The binder, a 125-residue nanobody, initially covered a helical surface near the C-terminus of its target, a cupin domain-containing protein from Sphingomonadaceae. A proline, a glutamate and several small side chains made the patch low in relief, with an exposed negative charge near one end.

Target sequence: MRIYRHSECDVLAEMTTDGFGFAREIAHEQGINLGVVALGEKSDNPASVMLLQLPPGHVLERHAHNTHRMEVVVKGSVLTPDGQELRSGDVFTSGPGEFYGPLTAGPEGCMSVEIFGDIQGMAPRASADASPEHAAMIASIGKRTLENLPE

Starting binder sequence: QVQLVESGGGLVQAGGSLRLACIASGRTSGIYIMAWFRQAPGKEREFVAAIFLRSGNTYYGESVKGRFTISRDNAKNTVYLQMNRLKPEDTAVYFCAAEEKYRGGSGRVVKETFWGQGTQVTVSS

A model of the two together, with the target as the first chain:
Amino acid sequence: MRIYRHSECDVLAEMTTDGFGFAREIAHEQGINLGVVALGEKSDNPASVMLLQLPPGHVLERHAHNTHRMEVVVKGSVLTPDGQELRSGDVFTSGPGEFYGPLTAGPEGCMSVEIFGDIQGMAPRASADASPEHAAMIASIGKRTLENLPE
Amino acid sequence: QVQLVESGGGLVQAGGSLRLACIASGRTSGIYIMAWFRQAPGKEREFVAAIFLRSGNTYYGESVKGRFTISRDNAKNTVYLQMNRLKPEDTAVYFCAAEEKYRGGSGRVVKETFWGQGTQVTVSS
Repeated sequence: MRIYRHSECDVLAEMTTDGFGFAREIAHEQGINLGVVALGEKSDNPASVMLLQLPPGHVLERHAHNTHRMEVVVKGSVLTPDGQELRSGDVFTSGPGEFYGPLTAGPEGCMSVEIFGDIQGMAPRASADASPEHAAMIASIGKRTLENLPE
Repeated sequence: QVQLVESGGGLVQAGGSLRLACIASGRTSGIYIMAWFRQAPGKEREFVAAIFLRSGNTYYGESVKGRFTISRDNAKNTVYLQMNRLKPEDTAVYFCAAEEKYRGGSGRVVKETFWGQGTQVTVSS
């Protein structure tokens, strides 16, 4: 059993699987903090978990993943485009290729846990209406993800 | 206001090359990224390439990696798309886009995207 205490270390950095530090670098450029862990050997294409921290008012643009996913709000809130507010304990899911968002973090930000069915499918895919910066970020994540997966 | 004008489109044989240009004019000081998108008839608009104007960092859509190169001339507020080894599936209207950011009255970053009117690229088999 390995314990990470937020009072003693940067938990999101310490939990991140070797080779996925790039995701943290890209997220920090957007004002986002996250940690990513693969639940097994990368060669097995295992499930993965992302702990995600959005600052207040942050807008995550609409995107999709090429795998099943589930997201649990742990702290704070997000607002969906149809006006639904998701708070601590609320859960939302999407299937492969299903676009969701934009999501707007509430006044206290949002901390959530995102579970992906496999690491090959976790890289996001931009919608047709993506802004230039969002599309570039998506492309960078896709490239870096492939570089960190076994062939 | 930012205006974007694309040029360099046309008809080319498969395997050939074209170079697109996009000139930004008007109030351009806040532009930090310029990009190319494309839209073929009956398809959704697709990201092609982007360049951050300050760093020069570049990004490419999966379908064009290794064939297309985006570059910039900051003195002319111009970006270029060099398209090599063109295929019939590259046939589309190519749009230039630019994103501006600035700090608003609340202290928040405000972002705005501007689009050109597009230039047609047709690749014959």

All structures and binding effects described here came from computation, not experiment. Residues were numbered sequentially along each chain, without an antibody numbering scheme. Each variant was built on the incumbent, the best design up to that point, and compared with it.

## Variant 1

Within the binder, p.Tyr32Met + p.Tyr59Leu left predicted affinity about the same, and the starting design remained the incumbent. In CDR1, Tyr32 had packed against and hydrogen-bonded to target Glu133, which methionine only grazed. In CDR2, Leu59 kept the tyrosine's contacts with target Ala136 and Ser140 and also reached Phe22 and Ile26. The binder shifted, gaining contacts with target Glu29 while shedding some with Pro132 and Ala135, so gains and losses may have cancelled.

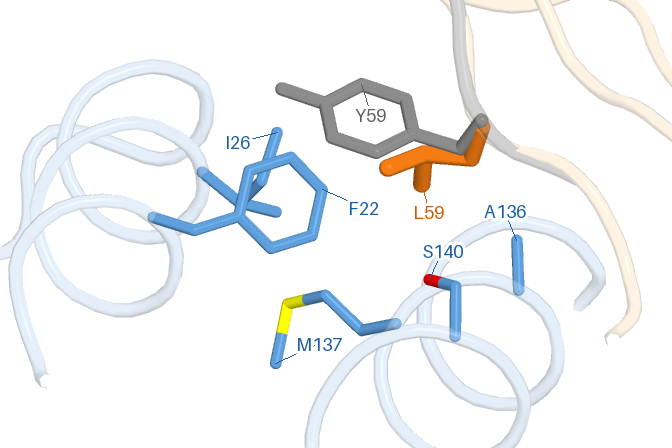
Binder p.Tyr59Leu near target Phe22, Ile26, Ala136 and Ser140, with the old binder overlaid on the new pose (old side chain gray, new orange, target residues blue). Throughout, dashed lines are the polar contacts of just the one model drawn; a bond that most other predictions lack is treated as absent in the text.

## Variant 2

With p.Tyr32Trp + p.Ala50Leu, binding was expected to fall far below the incumbent's, and no reliable complex emerged. Binder Tyr32 had rested on target Glu133, and Ala50 in CDR2 had just reached Ala136. Both replacements were larger and could have crowded the helix.

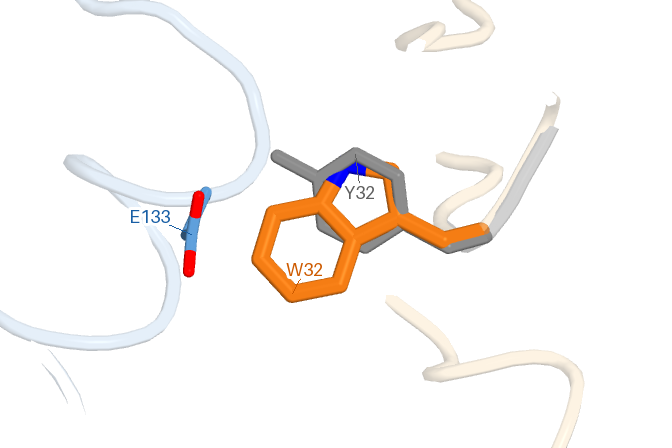
Binder p.Tyr32Trp beside target Glu133, overlaid on the earlier pose.

## Variant 3

Given p.Tyr32Phe + p.Val109Ile, the binder's modelled hold tightened, and this variant became the incumbent. Phe32 still packed on target Glu133, without the hydroxyl or its hydrogen bond. Position 109, in CDR3, made no lasting contact before or after. The hydrogen bond was apparently dispensable, perhaps because water serves an exposed carboxylate equally well, but the contacts did not explain the gain.

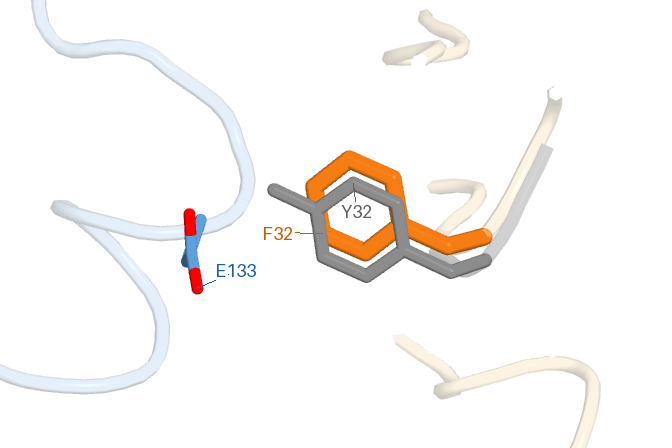
Binder p.Tyr32Phe beside target Glu133.

## Variant 4

Versus the incumbent, p.Gly30Asp + p.Phe52Tyr + p.Thr58Ala + p.Glu99Gln was predicted to bind better, and all four edits were carried forward. In CDR3, Glu99 had packed on target Pro132 and hydrogen-bonded to the backbone of Glu133, at the cost of bringing like charges together. Glutamine kept both interactions without the charge. Relief of repulsion was a plausible cause, although it was not tested alone. Binder positions 30 and 58 had no stable contacts, and 52 touched the target only lightly.

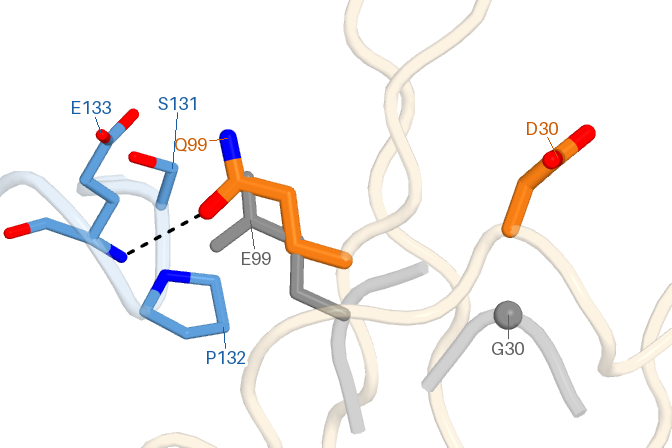
Binder p.Glu99Gln and p.Gly30Asp, with target Ser131, Pro132 and Glu133.

## Variant 5

The p.Ile33Val + p.Tyr59Thr + p.Thr113Phe change sharply lowered predicted affinity and left the binding mode uncertain. Binder Ile33 and Thr113 had both packed on target Pro132, and Tyr59 on Ala136 and Ser140. The shorter side chains may have left gaps, while phenylalanine may have been too bulky beside the proline.

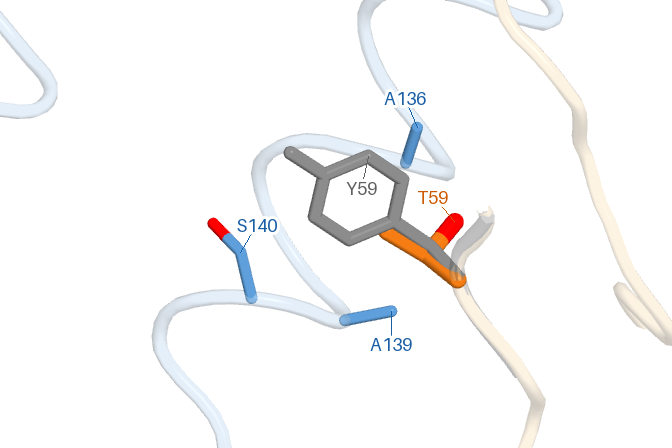
Binder p.Tyr59Thr near target Ala136, Ala139 and Ser140, overlaid on the earlier pose.

## Variant 6

Once p.Phe32Tyr + p.Ala50Leu + p.Arg108Pro + p.Lys111Glu was introduced, expected binding dropped steeply, with no dependable pose. Lys111 in CDR3 had formed a salt bridge with target Glu133, which a glutamate would be expected to repel. Leu50 again added bulk near target Pro132 and Ala136, and proline could have constrained CDR3. Together with the restored hydroxyl at 32, these effects could not be separated.

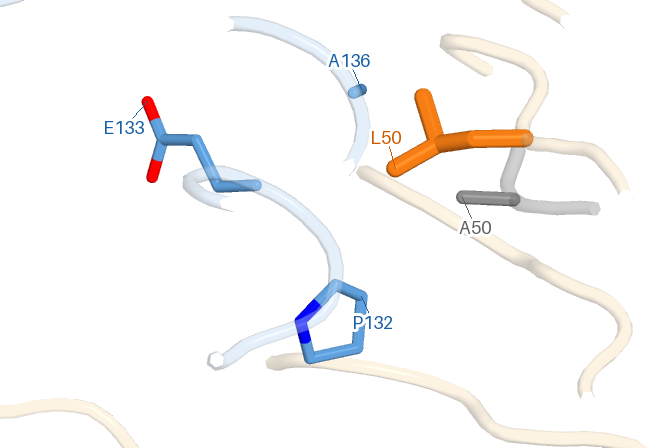
Binder p.Ala50Leu near target Pro132, Glu133 and Ala136.

## Variant 7

With p.Phe32Leu + p.Tyr52Leu + p.Ala97Gly + p.Gln99Thr present, the computed hold loosened greatly. Binder Leu32 still packed on target Glu133, Leu52 lost its light contact, and Gly97 remained at the fringe of Pro132. Thr99 lay against Glu133 but gave up glutamine's backbone hydrogen bond and packing on Pro132, perhaps because it was too short. Framework Phe47 also left target Ala139, and new contacts elsewhere apparently did not compensate.

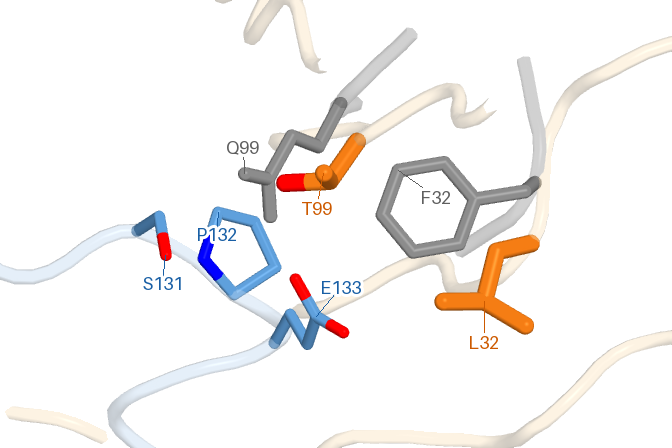
Binder p.Gln99Thr and p.Phe32Leu, with target Ser131, Pro132 and Glu133.

## Variant 8

Against the incumbent, p.Tyr59Met + p.Lys101Arg + p.Arg108His bound better in the prediction and took its place. Met59 kept target Ala136 and Ser140 and added Phe22 and Ile26, its flexible nonpolar chain spanning two helices. Nearby, binder Tyr52 now packed on Ile26 and Glu29, and Ser55 hydrogen-bonded to Glu29. In CDR3, Arg101 brushed Glu29, while His108 lost arginine's faint contacts.

The broader footprint probably helped. Leu59 had reached the same residues in variant 1 without a net gain, however, so the accompanying residues may have mattered too.

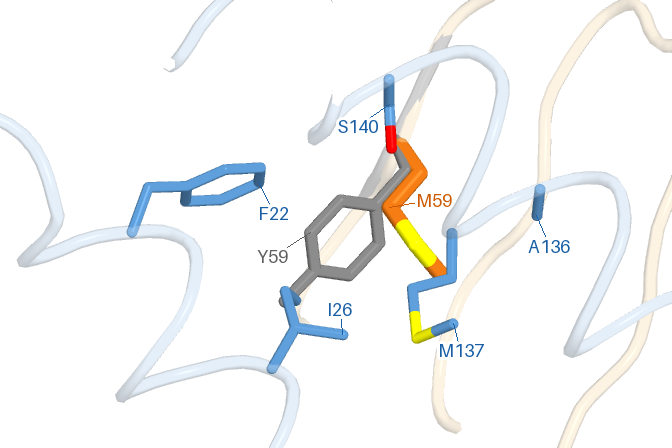
Binder p.Tyr59Met among target Phe22, Ile26, Ala136 and Ser140, with the old binder overlaid on the new pose.

## Variant 9

Within the binder, p.Tyr52Thr + p.Gln99Phe + p.Ile109Gln + p.Thr113Gln greatly decreased predicted affinity, and no convincing complex formed. Threonine probably could not cover target Ile26 and Glu29 as Tyr52 had, and the Phe99 side chain could not hydrogen-bond to the Glu133 backbone. The edit at 113 also altered a neighbour of target Pro132, whereas 109 had made no regular contact.

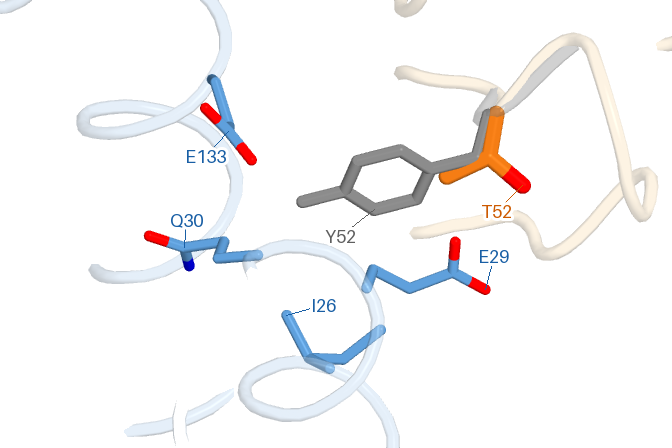
Binder p.Tyr52Thr near target Ile26, Glu29 and Gln30, overlaid on the earlier pose.

## Variant 10

For p.Phe32Tyr + p.Arg101Met + p.Arg103Gln, binding was expected to decrease markedly. Binder Tyr32 regained its hydrogen bond to target Glu133, Met101 lost arginine's glancing contact with Glu29, and position 103 stayed clear of the target. These small differences did not account for the drop. Removing two positive charges may have weakened longer-range attraction to an acidic site.

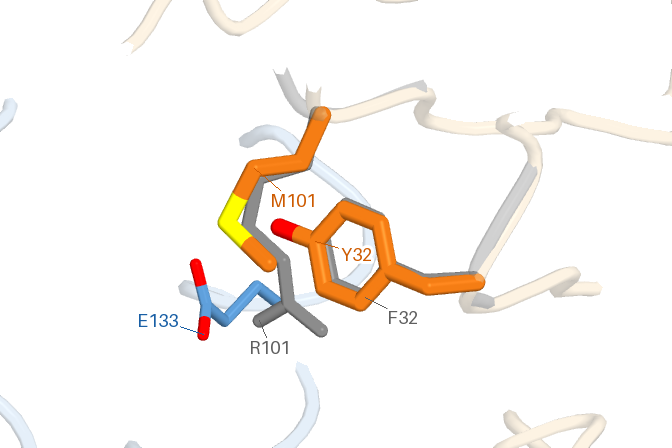
Binder p.Phe32Tyr and p.Arg101Met, with target Glu133 and the old binder overlaid on the new pose.

## Variant 11

Under p.Ile33Gly + p.Tyr52Met + p.Arg101Glu + p.Gly107Asp, the modelled hold weakened severely and the pose became unreliable. Glycine removed a side chain bordering target Glu133, and methionine replaced the ring lying on Ile26 and Glu29. Binder Glu101 put negative charge near target Glu29, and Asp107 added more at a previously non-contacting position. Lost packing and repulsion were both possible causes.

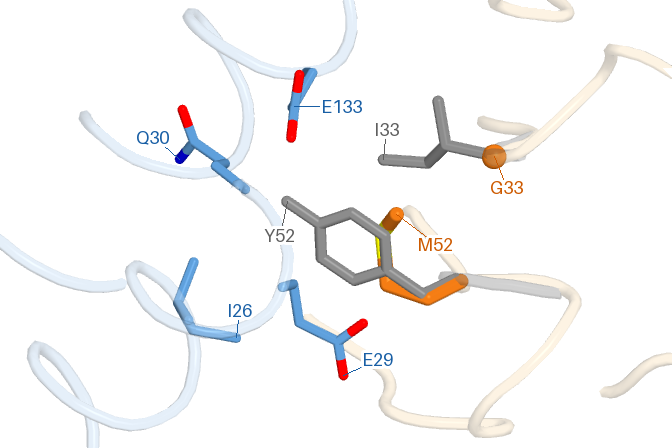
Binder p.Tyr52Met and p.Ile33Gly, with target Ile26, Glu29 and Glu133, overlaid on the earlier pose.

## Variant 12

Versus the incumbent, p.Tyr52Lys + p.Asn57Gly was predicted to bind worse. Lys52 exchanged tyrosine's packing for a salt bridge with target Glu29. Asn57, also in CDR2, had hydrogen-bonded to target Glu25 and Glu29, and glycine offered no substitute. The binder moved, parting Ser55 from Glu29 and Met59 from Ile26. The new ion pair seemed a poor trade for this network.

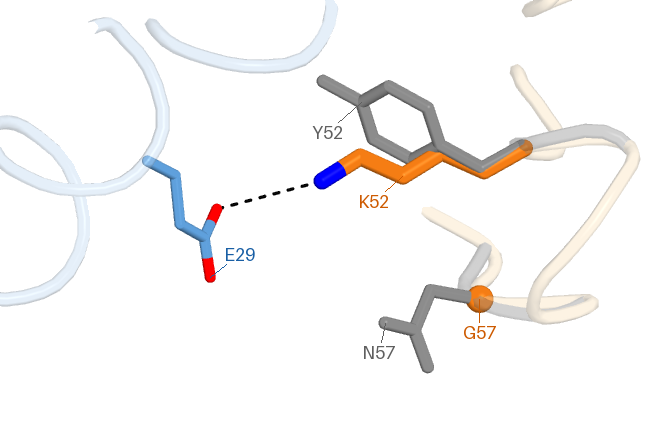
Binder p.Tyr52Lys and p.Asn57Gly, with target Glu29 and the old binder overlaid on the new pose.

## Variant 13

The p.Arg103Pro + p.Lys111Arg change reduced predicted affinity. Binder Arg111 preserved the salt bridge with target Glu133, and position 103 made no persistent contact in either form, so the contacts gave no explanation. Proline may have distorted CDR3, or the lost charge may have mattered.

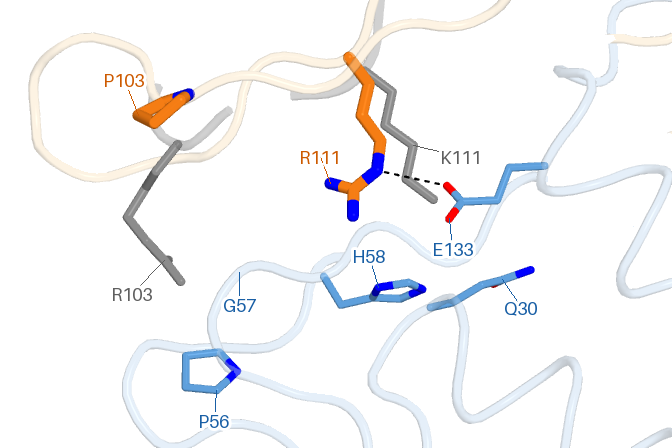
Binder p.Lys111Arg and p.Arg103Pro, with target Gln30, His58 and Glu133.

## Variant 14

Once p.Phe32Leu + p.Ala58Leu + p.Ile109Val was made, expected binding fell far short of the incumbent's. Binder Leu32 still packed on target Glu133, and position 109 remained out of contact. Leu58 lost alanine's slight touch on target Phe22, and neighbouring Asn57 lost its hydrogen bond to Glu25. CDR2 may have been disturbed, though both variants carrying Leu32 fared poorly, which also hinted at a preference for the flat ring.

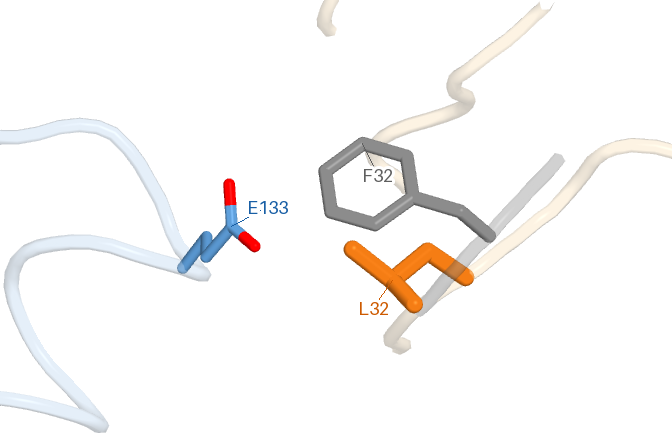
Binder p.Phe32Leu beside target Glu133.

## Variant 15

With p.Ile33Phe + p.Gly107Asp, the computed hold was far looser, and the binder could not be placed with confidence. Ile33 had only skirted target Glu133, but there may have been no room for a ring. Binder Gly107 had made no stable contact, yet aspartate could have restricted the loop or been repelled by the acidic surface, as in variant 11.

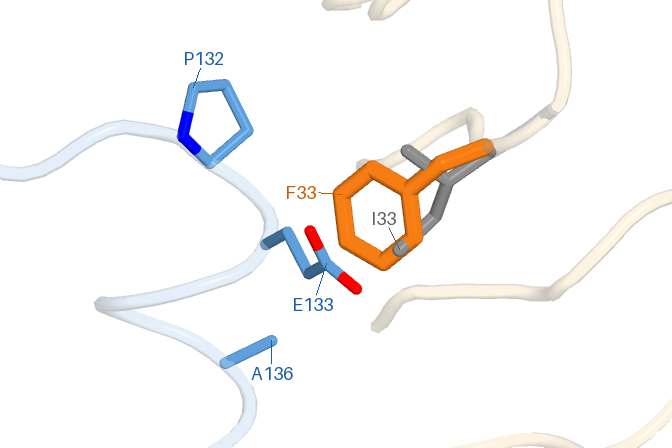
Binder p.Ile33Phe near target Pro132, Glu133 and Ala136, overlaid on the earlier pose.

## Variant 16

Compared with the incumbent, p.Asn57Tyr + p.Gln99Tyr bound far worse in the prediction and yielded no trustworthy pose. Both edits replaced an amide with a large ring. Tyrosine can donate a hydrogen bond, but probably not from the positions that let Asn57 reach target Glu25 and Glu29, and Gln99 the Glu133 backbone.

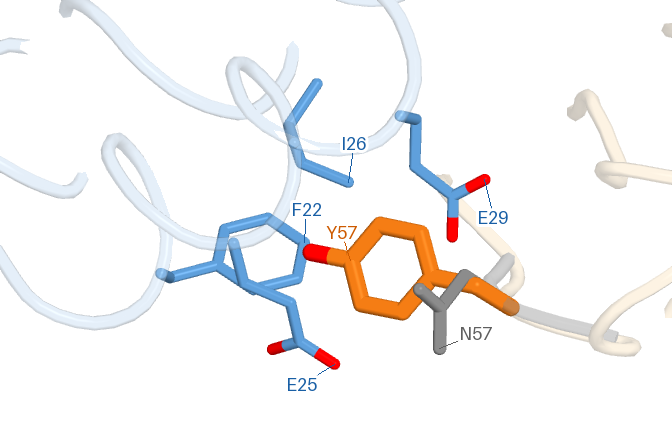
Binder p.Asn57Tyr near target Phe22, Glu25, Ile26 and Glu29, overlaid on the earlier pose.

## Variant 17

Within the binder, p.Phe32Tyr + p.Ser55Asn + p.Asn57Phe + p.Lys111Leu caused a large decrease in predicted affinity. Tyr32 hydrogen-bonded to target Glu133, and Asn55 maintained the bond to Glu29. Phe57 packed along target Glu25, Ile26 and Glu29 but lost asparagine's hydrogen bonds, while binder Tyr52 left Ile26. Leu111 abandoned the salt bridge with Glu133. Nonpolar side chains seemed poor replacements for these partners of the carboxylates.

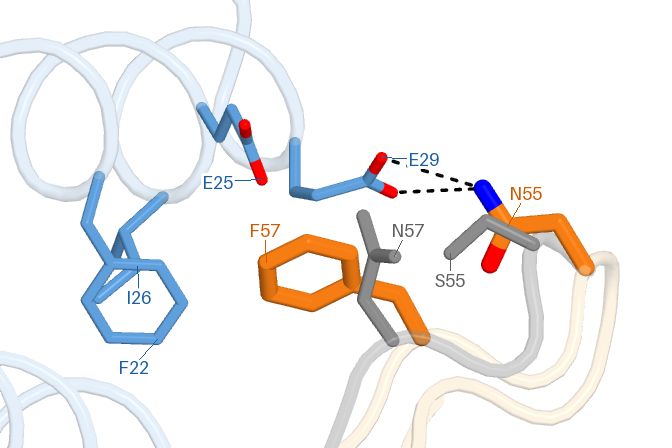
Binder p.Asn57Phe and p.Ser55Asn, with target Phe22, Glu25, Ile26 and Glu29.

## The resulting design

The best design was variant 8, which also carried the edits of variants 3 and 4. It was predicted to bind far better than the starting nanobody, with a confidently modelled interface.

Final binder sequence: QVQLVESGGGLVQAGGSLRLACIASGRTSDIFIMAWFRQAPGKEREFVAAIYLRSGNAMYGESVKGRFTISRDNAKNTVYLQMNRLKPEDTAVYFCAAQERYRGGSGHIVKETFWGQGTQVTVSS

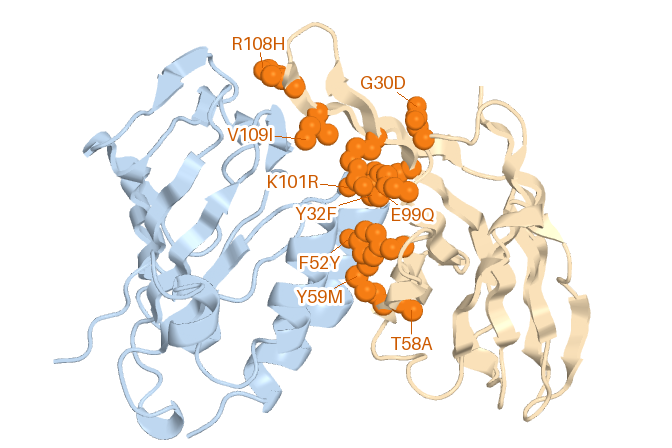
The final complex, with the target pale blue, the binder pale orange and side chains that differ from the start as orange spheres.

The predictions favored a binder that spanned two target helices, although no edit was tested alone. On one, binder Ala35, Phe37, Gln99 and Thr113 packed around Pro132, while Phe37 and Phe47 covered Ala135 and Ala139. Target Glu133 was best served by an aromatic ring at 32, a neutral amide at 99 bonding to its backbone, and lysine at 111 pairing with its charge.

On the other helix, the predictions favored a tyrosine at 52 over target Ile26 and Glu29, and small hydrogen-bond donors at 55 and 57 for Glu29 and Glu25. Flexible, nonpolar Met59 joined the two patches, reaching from Phe22 and Ile26 to Ala136 and Ser140.

The predictions disfavored variants with extra bulk at binder positions 50, 57, 99 or 113, replacement of Ile33, or proline in CDR3, as well as those that made CDR3 less positive. An added hydrogen bond or salt bridge was no guarantee of improvement; the favored design paired the target's glutamates while keeping the surrounding packing intact.